# Fitting a helical minibinder to a fish S100 protein

The surface this binder covered was mostly helical, a stretch of aliphatic and aromatic side chains interspersed with glutamines and a few charges. It belongs to an S100/CaBP-9k-type calcium binding subdomain protein from teleost fish.

Target sequence: MAEQCSDLEKAIQSLVTNFHSAAGNNSPTLKRDEFKGLLSSQLPNLTKTSASEAGMGEILQQMGVKDGEDISFQHFWNLIQSLATNQHGLLSHEKVSKCAKCVLL

Starting design, a 93-residue minibinder: SERRFLRRLLRLVIRFMREFLREYRELRRELRRKIRNSPDREYYRRKLRRARATFRIVARLDKALARFVRRRLGGGGAEAEEAAEVMAMLDAQ

Here is the predicted structure of the unmutated complex.
Amino acid sequence: MAEQCSDLEKAIQSLVTNFHSAAGNNSPTLKRDEFKGLLSSQLPNLTKTSASEAGMGEILQQMGVKDGEDISFQHFWNLIQSLATNQHGLLSHEKVSKCAKCVLL
Amino acid sequence: SERRFLRRLLRLVIRFMREFLREYRELRRELRRKIRNSPDREYYRRKLRRARATFRIVARLDKALARFVRRRLGGGGAEAEEAAEVMAMLDAQ
């Protein structure tokens, strides 16, 4: 009997609601400081070595977030997918995939 | 509002699933061709296995997102039906 089909969905619910709550004024995007707070609360292991501003900039650049650009849910979701498919992580100097084809290759 | 955000998110995940399925099918077709036509068949077989494993992980994540958003929105409407269709297409791979 299937009993565990909702555990992943519960994790997804937390990610989605926390992203939405972190955005000021119901914005569809996060400012850099808002995203930093979200990562610290939701992905603390990722942020252990990126607590500095330089580390945050590296994560954003690897996600494909350009200077001055706010972080979309699509940027965030691409990060989640890349972490799930790439055991090496962001700080192993591998780029986070920005697109579906990139993740497959 | 949260409801407006979730509707945008549903449209995003539907587009993402469709694009990802299309890219996977194209890559799979290309790799199958290379396996048939290349002297280095083991190399391309390994790539195909990796692509399939990656597809399964990403498809599972995308379906979980789509299911959550559909459930939160109440499950009706054209976009909810489209999400179900695309999820079934992912399952058929």
């Amino acid at each position: 009997m299937a009993e565990q089909c909702s555990d992943l969905e519960k994790a997804i619910q937390s990610l989605v609601t926390n992203f939405h709550s972190a955005a000021g004024n119901n914005s569809p995007t996060l400012k850099r400081d808002e995203f930093k707070g979200l990562l610290s609360s939701q992905l603390p292991n990722l942020t252990k070595t990126s607590a500095s501003e330089a580390g945050m900039g590296e994560i954003l650049q690897q996600m494909g977030v350009k200077d001055g650009e706010d972080i979309s849910f699509q940027h965030f979701w691409n990060l989640i997918q890349s972490l799930a498919t790439n055991q090496h992580g962001l700080l192993s100097h591998e780029k986070v995939s920005k697109c579906a084809k990139c993740v497959l290759l | 509002s949260e409801r407006r955000f979730l509707r945008r998110l549903l449209r995003l995940v539907i587009r993402f699933m469709r694009e990802f399925l299309r890219e996977y099918r194209e890559l799979r077709r290309e790799l199958r061709r290379k396996i048939r036509n290349s002297p280095d068949r083991e190399y391309y077989r390994r790539k195909l296995r990796r692509a399939r494993a990656t597809f399964r992980i990403v498809a599972r994540l995308d379906k979980a997102l789509a299911r959550f958003v559909r459930r939160r929105l109440g499950g009706g409407g054209a976009e909810a039906e489209e999400a179900a269709e695309v999820m079934a297409m992912l399952d058929a791979q």

Two binder helices lay against the target. The first ran from the target's His20 past Phe73 to Leu104, while the second crossed Thr85, Gln81, Trp77 and Ile12 to reach Glu9. Every structure and binding outcome here was predicted by computer, and none was measured. Each mutant was built on the running best and compared with it.

## The His20 edge and the hydrophobic middle

E2S came out behind the starting design in the prediction. The binder's Glu2 had rested against the target's His20, which serine only grazed. Although the binder's Phe16 picked up the target's Trp77, the result suggested that reach mattered at position 2.

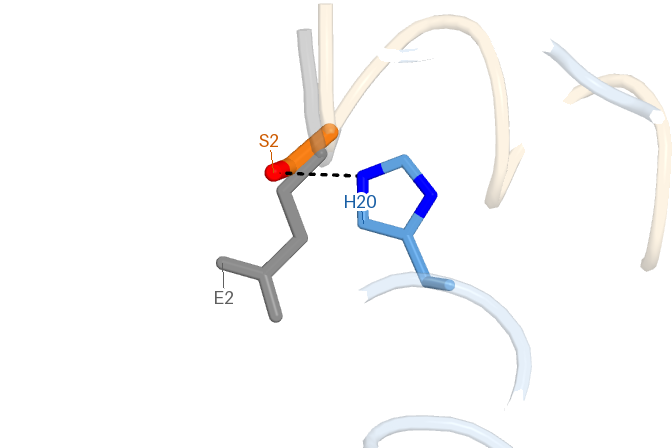
E2S beside the target's His20, with the old side chain gray, the new one orange and target residues blue. In every panel, a dashed line is a polar contact in that particular model; the text follows the consensus of the predictions, so the two can differ.

L12S+E23D+L65F+F68L finished far behind, with no reliable predicted placement on the target. The binder's Leu65 had sat against the target's Ile12 and Trp77, and Phe68 against Gln13 and Val16. Enlarging one while shrinking the other may have spoiled the fit, though no swap could be singled out.

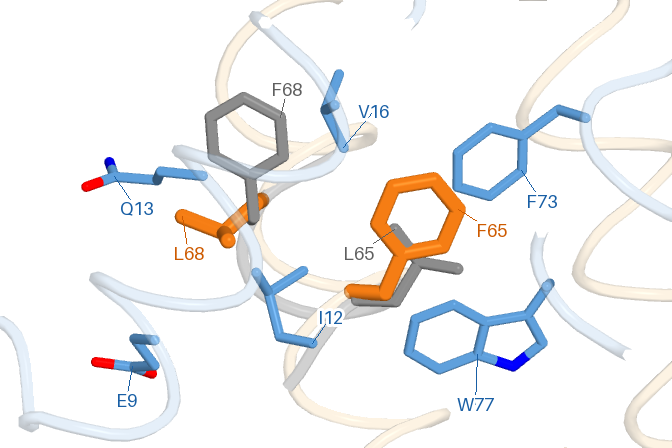
L65F and F68L near the target's Ile12, Gln13, Val16 and Trp77.

The prediction also put F5T+D62L+A64N+L65F far behind, leaving its position uncertain. The binder's Asp62 had hydrogen-bonded to the target's Trp77 and Gln81, which a leucine side chain cannot do. Threonine also offered less surface than Phe5 had spread over the target's Val16, Phe19 and His20.

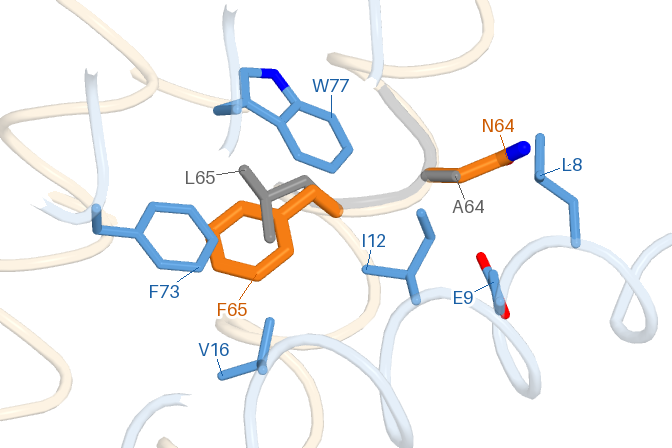
L65F and A64N, overlaid on the earlier pose, near the target's Leu8, Ile12 and Trp77.

F5H+F16Y+T54H+V58F fell far behind and had no trustworthy docked model. The binder's Thr54 had nestled against the target's Thr85, Val103 and Leu104, with Val58 just brushing that area. Rings at both positions might have crowded it.

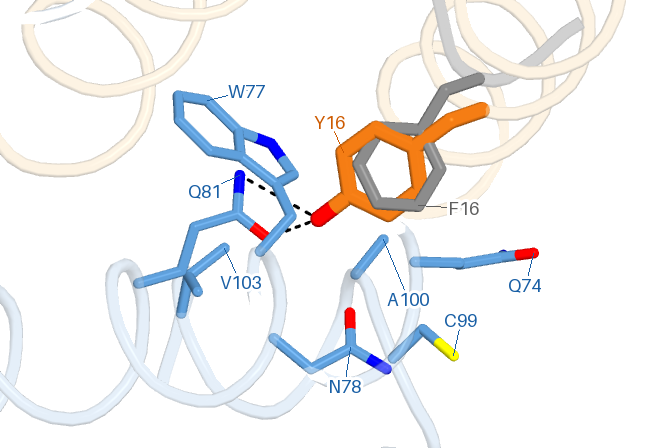
F16Y near the target's Gln74, Trp77 and Gln81.

With F5Y+F20I+L65F+F68A, the design came out far behind, its placement unresolved. Alanine removed the ring that had covered the target's Gln13 and Val16, and isoleucine replaced the one against Ala100 and Leu104. Lost hydrophobic coverage was a plausible cause.

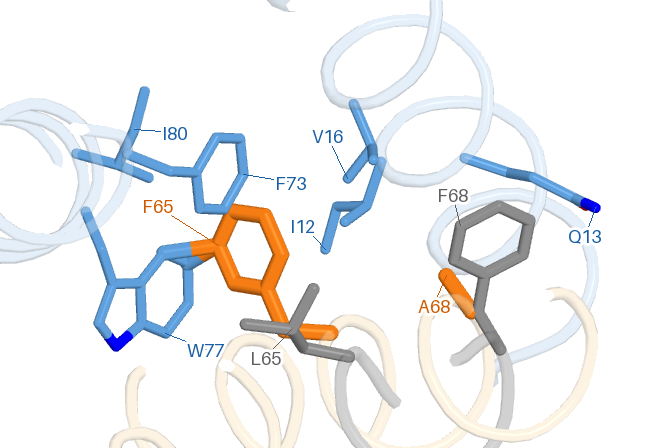
L65F and F68A near the target's Ile12, Gln13, Val16 and Trp77.

L9V+F16N+E23D+L65E landed far behind too, without a dependable pose. Glutamate put a charge where the binder's Leu65 had met the target's Ile12 and Trp77, and burying an unpaired charge is usually costly. Valine also shortened the side chain that had reached the target's Val16 and Phe73.

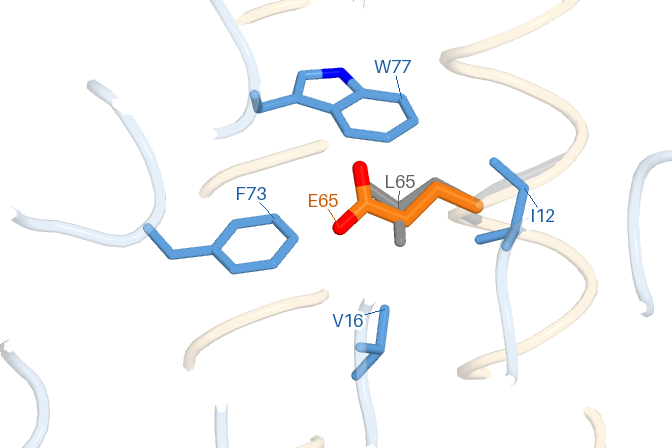
L65E, overlaid on the earlier pose, among the target's Ile12, Val16, Phe73 and Trp77.

F5V+F16P+F20V+F68H trailed by a wide margin, and the prediction could not settle on a complex. Every swap removed a phenylalanine that had touched the target. Proline, lacking a backbone NH, may also have disrupted the binder's first helix.

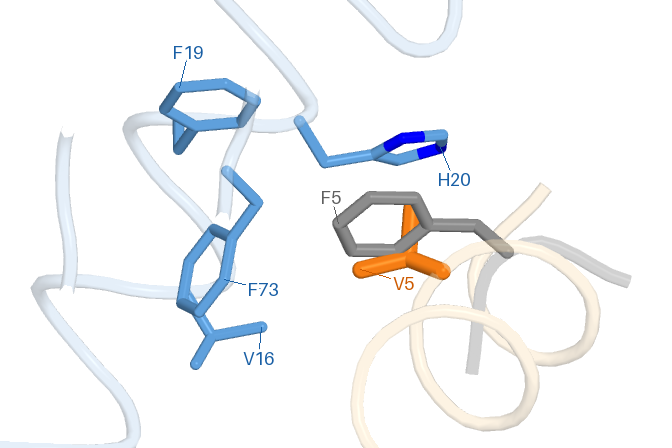
F5V, overlaid on the earlier pose, near the target's Val16, Phe19 and His20.

## Around Gln81 and the target's C-terminal end

L12E+T54I+L61A+A64M came out far behind, with no credible placement. The binder's Leu61 had spanned the target's Leu8, Trp77 and Gln81. Alanine could have left a hollow there, while methionine at 64 may have been too bulky beside the same Leu8.

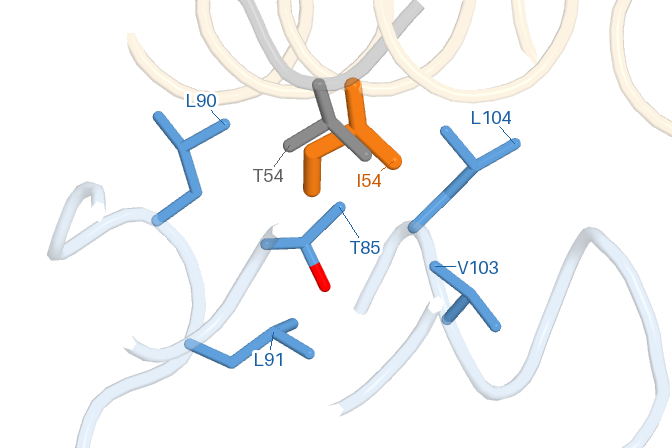
T54I near the target's Thr85, Val103 and Leu104.

E23D on its own came out ahead in the prediction and became the running best. The shorter acid still leaned on the target's Lys101, and the binder's Phe16 moved from the target's Gln81 to Gln74 and Trp77. Those contacts did not clearly explain the gain. The swap had appeared in earlier losing mutants, a reminder that a group's outcome says little about each member.

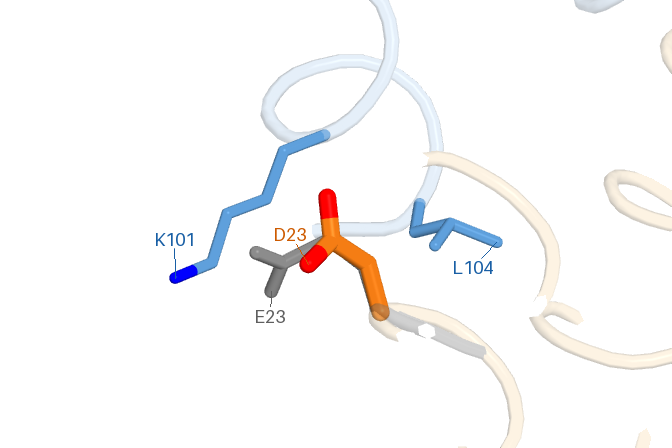
E23D beside the target's Lys101 and Leu104.

## From Glu9 to Thr85

F5I+R15N+F68R+R71K dropped far behind the new running best and could not be placed reliably. Lysine kept the charge of the binder's Arg71, which had formed a salt bridge with the target's Glu9. Arginine at 68, however, added a charge where phenylalanine had covered the target's Ile12, Gln13 and Val16, a possible mismatch.

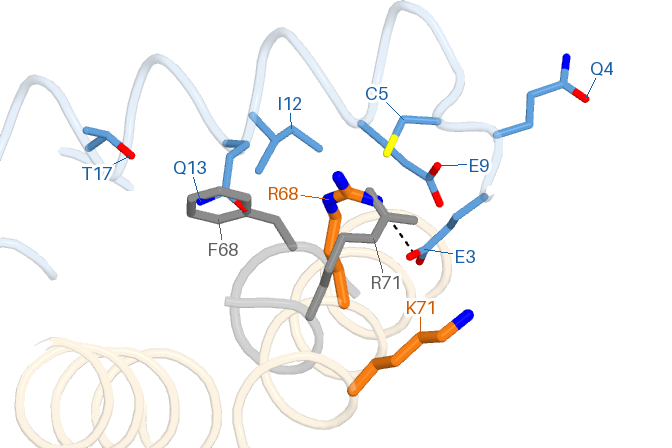
F68R and R71K near the target's Glu9, Ile12 and Gln13.

R50T+I57H+R71Y+R72Y ended far behind, its binding mode undetermined. Tyrosine at 71 could not form the salt bridge to the target's Glu9, and histidine brought a polar ring where the binder's Ile57 had lain on the target's Ala84 and Thr85. Either might have contributed.

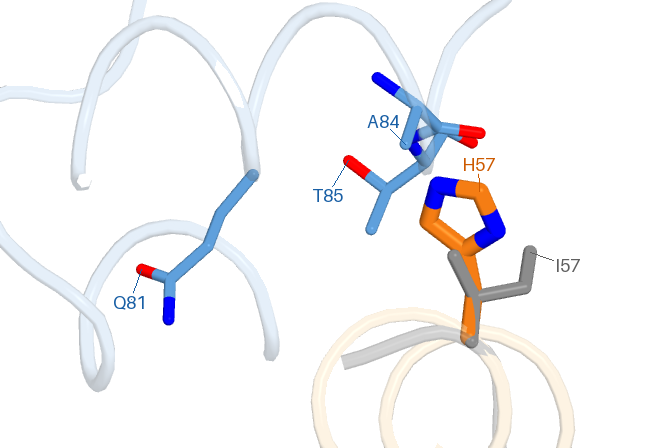
I57H, overlaid on the earlier pose, near the target's Gln81, Ala84 and Thr85.

For S1M+L12I+F68H+R72Y, the prediction was again far behind, with no clear docking. The binder's Ser1 and Arg72 had only skimmed the target. Suspicion therefore fell more on the polar histidine facing the target's Ile12 and Val16, or the branched isoleucine beside Gln74.

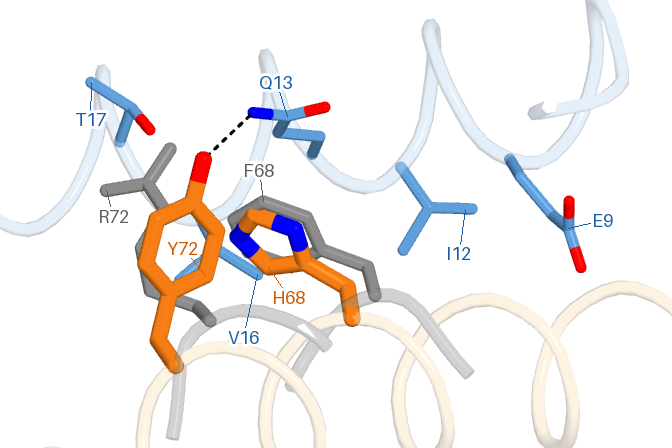
F68H and R72Y near the target's Ile12, Gln13, Val16 and Thr17.

L12E+F16Y+V58K+L61M came out ahead, and all four swaps joined E23D in the running best. The binder's Tyr16 stayed against the target's Gln74 and hydrogen-bonded to Gln81. Lys58 lay along the target's Gln81 and Thr85, with a backbone hydrogen bond to Gln81. Flexible Met61 kept the target's Trp77 and Gln81 while extending to Ile80 and Ala84.

This closer fit around Gln81 may have outweighed the losses, though no swap was tested alone. The binder's Glu12 hardly met the target's Gln74, and Phe5, Phe20 and Asp23 let go of the target's Val16, Ala100 and Lys101, respectively.

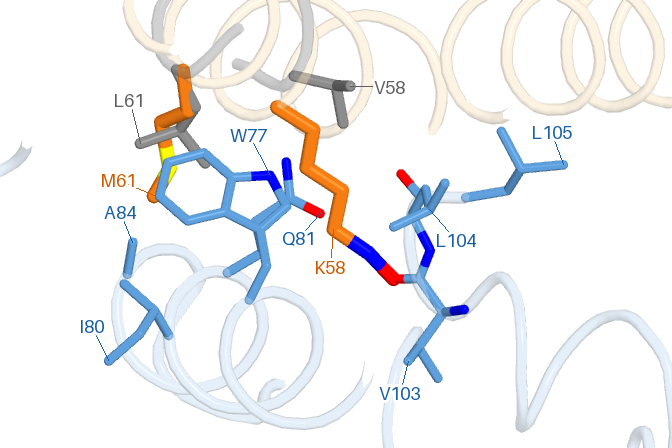
L61M and V58K near the target's Trp77, Ile80, Gln81 and Ala84.

Y16N+R22K+K58Q+A64P came out far behind that design, lacking a convincing pose. It replaced the binder's Tyr16 and Lys58, both hydrogen-bonded to the target's Gln81, with shorter residues. It also put a proline in the second helix opposite the target's Leu8, where a kink could have been damaging.

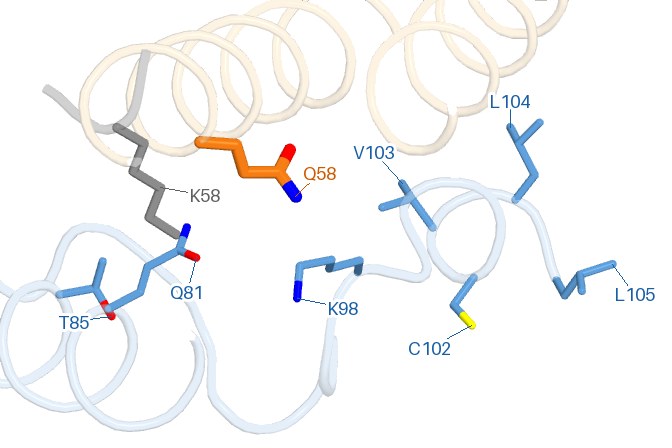
K58Q near the target's Gln81 and Thr85.

## Along the target's first helix

F5H+F55E+R60L+L65E finished behind in the prediction and docked differently. The binder's Leu60 met the target's Cys5, Leu8 and Glu9, but His5 lost the old contacts with Phe19 and His20. Glu65 hydrogen-bonded to the target's His20, whereas leucine had sat on Phe73 and Trp77. The charge may have been unwelcome on that aromatic patch.

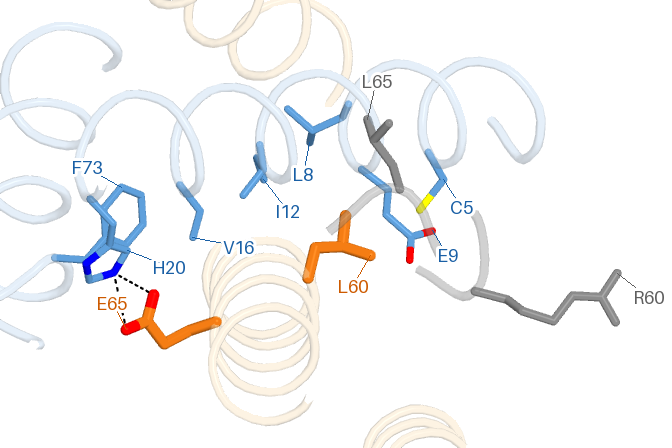
R60L and L65E near the target's Leu8, Glu9 and His20, with the old binder overlaid on the new pose.

A64K alone fell behind. Lysine kept alanine's contact with the target's Leu8 and added a salt bridge to Glu9, but the binder shifted. Making room for the long side chain may have cost more than the charge pair returned.

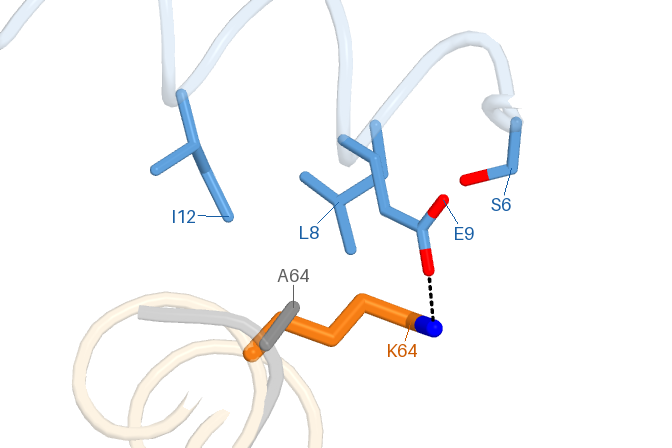
A64K beside the target's Leu8 and Glu9.

The prediction placed R72M behind as well. The binder's Arg72 had just brushed the target's Gln13 and Thr17, and methionine made no lasting contact. Elsewhere, the binder's Phe5 gained the target's Pro28, Leu27 gained Leu104, and Glu26 paired with Lys101. The contacts left the loss largely unexplained, although arginine may simply have suited this polar edge better.

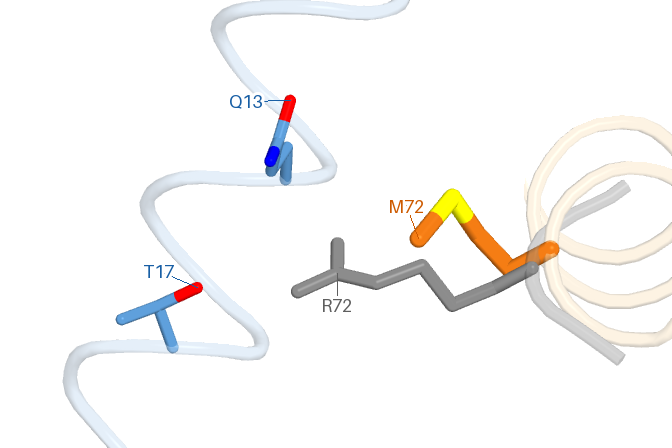
R72M near the target's Gln13 and Thr17.

E2Y+F5W+V13A+F68L came out ahead and was carried forward as the running best, in a shifted pose. The binder's Trp5 kept the target's Phe19 and His20, added Val16 and Asn26, and hydrogen-bonded to the backbone of Ser27. An indole offers both a broad face and an NH donor, which plausibly suited this meeting of helix and loop, though the credit belonged to the group.

The binder's Tyr2 stayed on the target's His20, and Ala13 grazed Gln74. Leu68 held the target's Ile12 and Gln13 but gave up Val16, while Arg72 gained a hydrogen bond to Gln13.

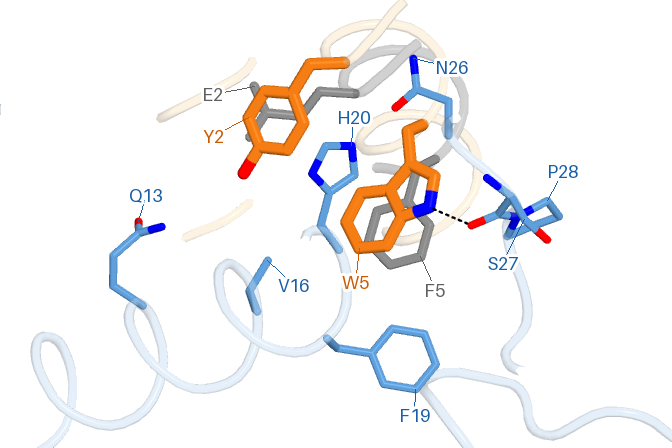
F5W and E2Y near the target's Val16, Phe19, His20, Asn26 and Ser27.

K58E+L65S+L68M+R71Y came out far behind in the prediction, with a different pose. The binder's Glu58 paired with the target's Lys95, abandoning Gln81, Thr85 and Gln87. Ser65 traded the target's Ile12, Phe73 and Trp77 for a hydrogen bond to Asn86. Met68 moved to the target's Asn45, and Tyr71 lost the Glu9 salt bridge. The new contacts apparently could not replace the original anchors.

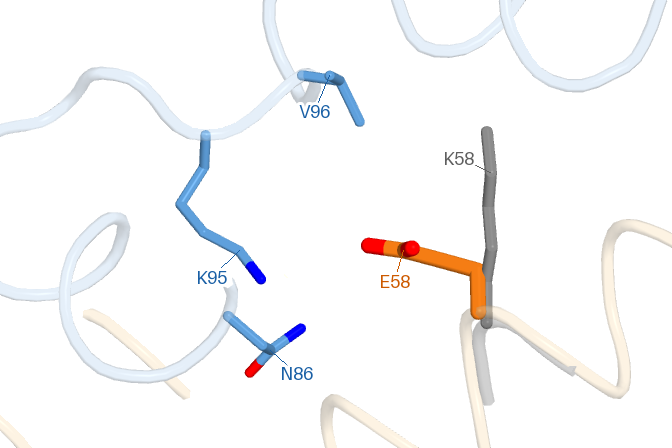
K58E near the target's Asn86, Lys95 and Val96, with the old binder overlaid on the new pose.

## What this surface wants

The overall best combined E23D, L12E+F16Y+V58K+L61M and E2Y+F5W+V13A+F68L. It came out far ahead of the starting design in the prediction, with a confidently modelled interface.

Its sequence: SYRRWLRRLLREAIRYMREFLRDYRELRRELRRKIRNSPDREYYRRKLRRARATFRIKARMDKALARLVRRRLGGGGAEAEEAAEVMAMLDAQ

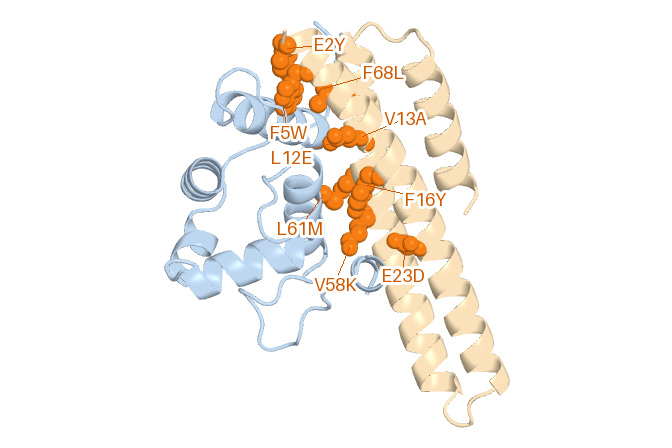
The whole final complex, with the target pale blue, the binder pale orange and side chains that differ from the start as orange spheres.

The predictions favored a hydrophobic middle, with the binder's Leu9, Met61, Leu65 and Leu68 covering the target's Ile12, Phe73, Trp77 and Ile80. At the target's Phe19 and His20, they favored large aromatics, with tryptophan at binder position 5 and tyrosine at 2.

Around that middle, the preferred design offered polar partners. The binder's Tyr16, Lys58 and Asp62 converged on the target's Gln81, with Asp62 also bonding to Trp77. Arginines at binder positions 71 and 72 met the target's Glu9 and Gln13, and aspartate was preferred to glutamate at 23.

Single swaps argued against serine at binder position 2, lysine in place of the small Ala64, and methionine at 72. With less certainty, since these swaps came in groups, the predictions also favored avoiding helix prolines, smaller side chains at 5, polar or charged ones at 68, and any of the tested replacements for Leu65.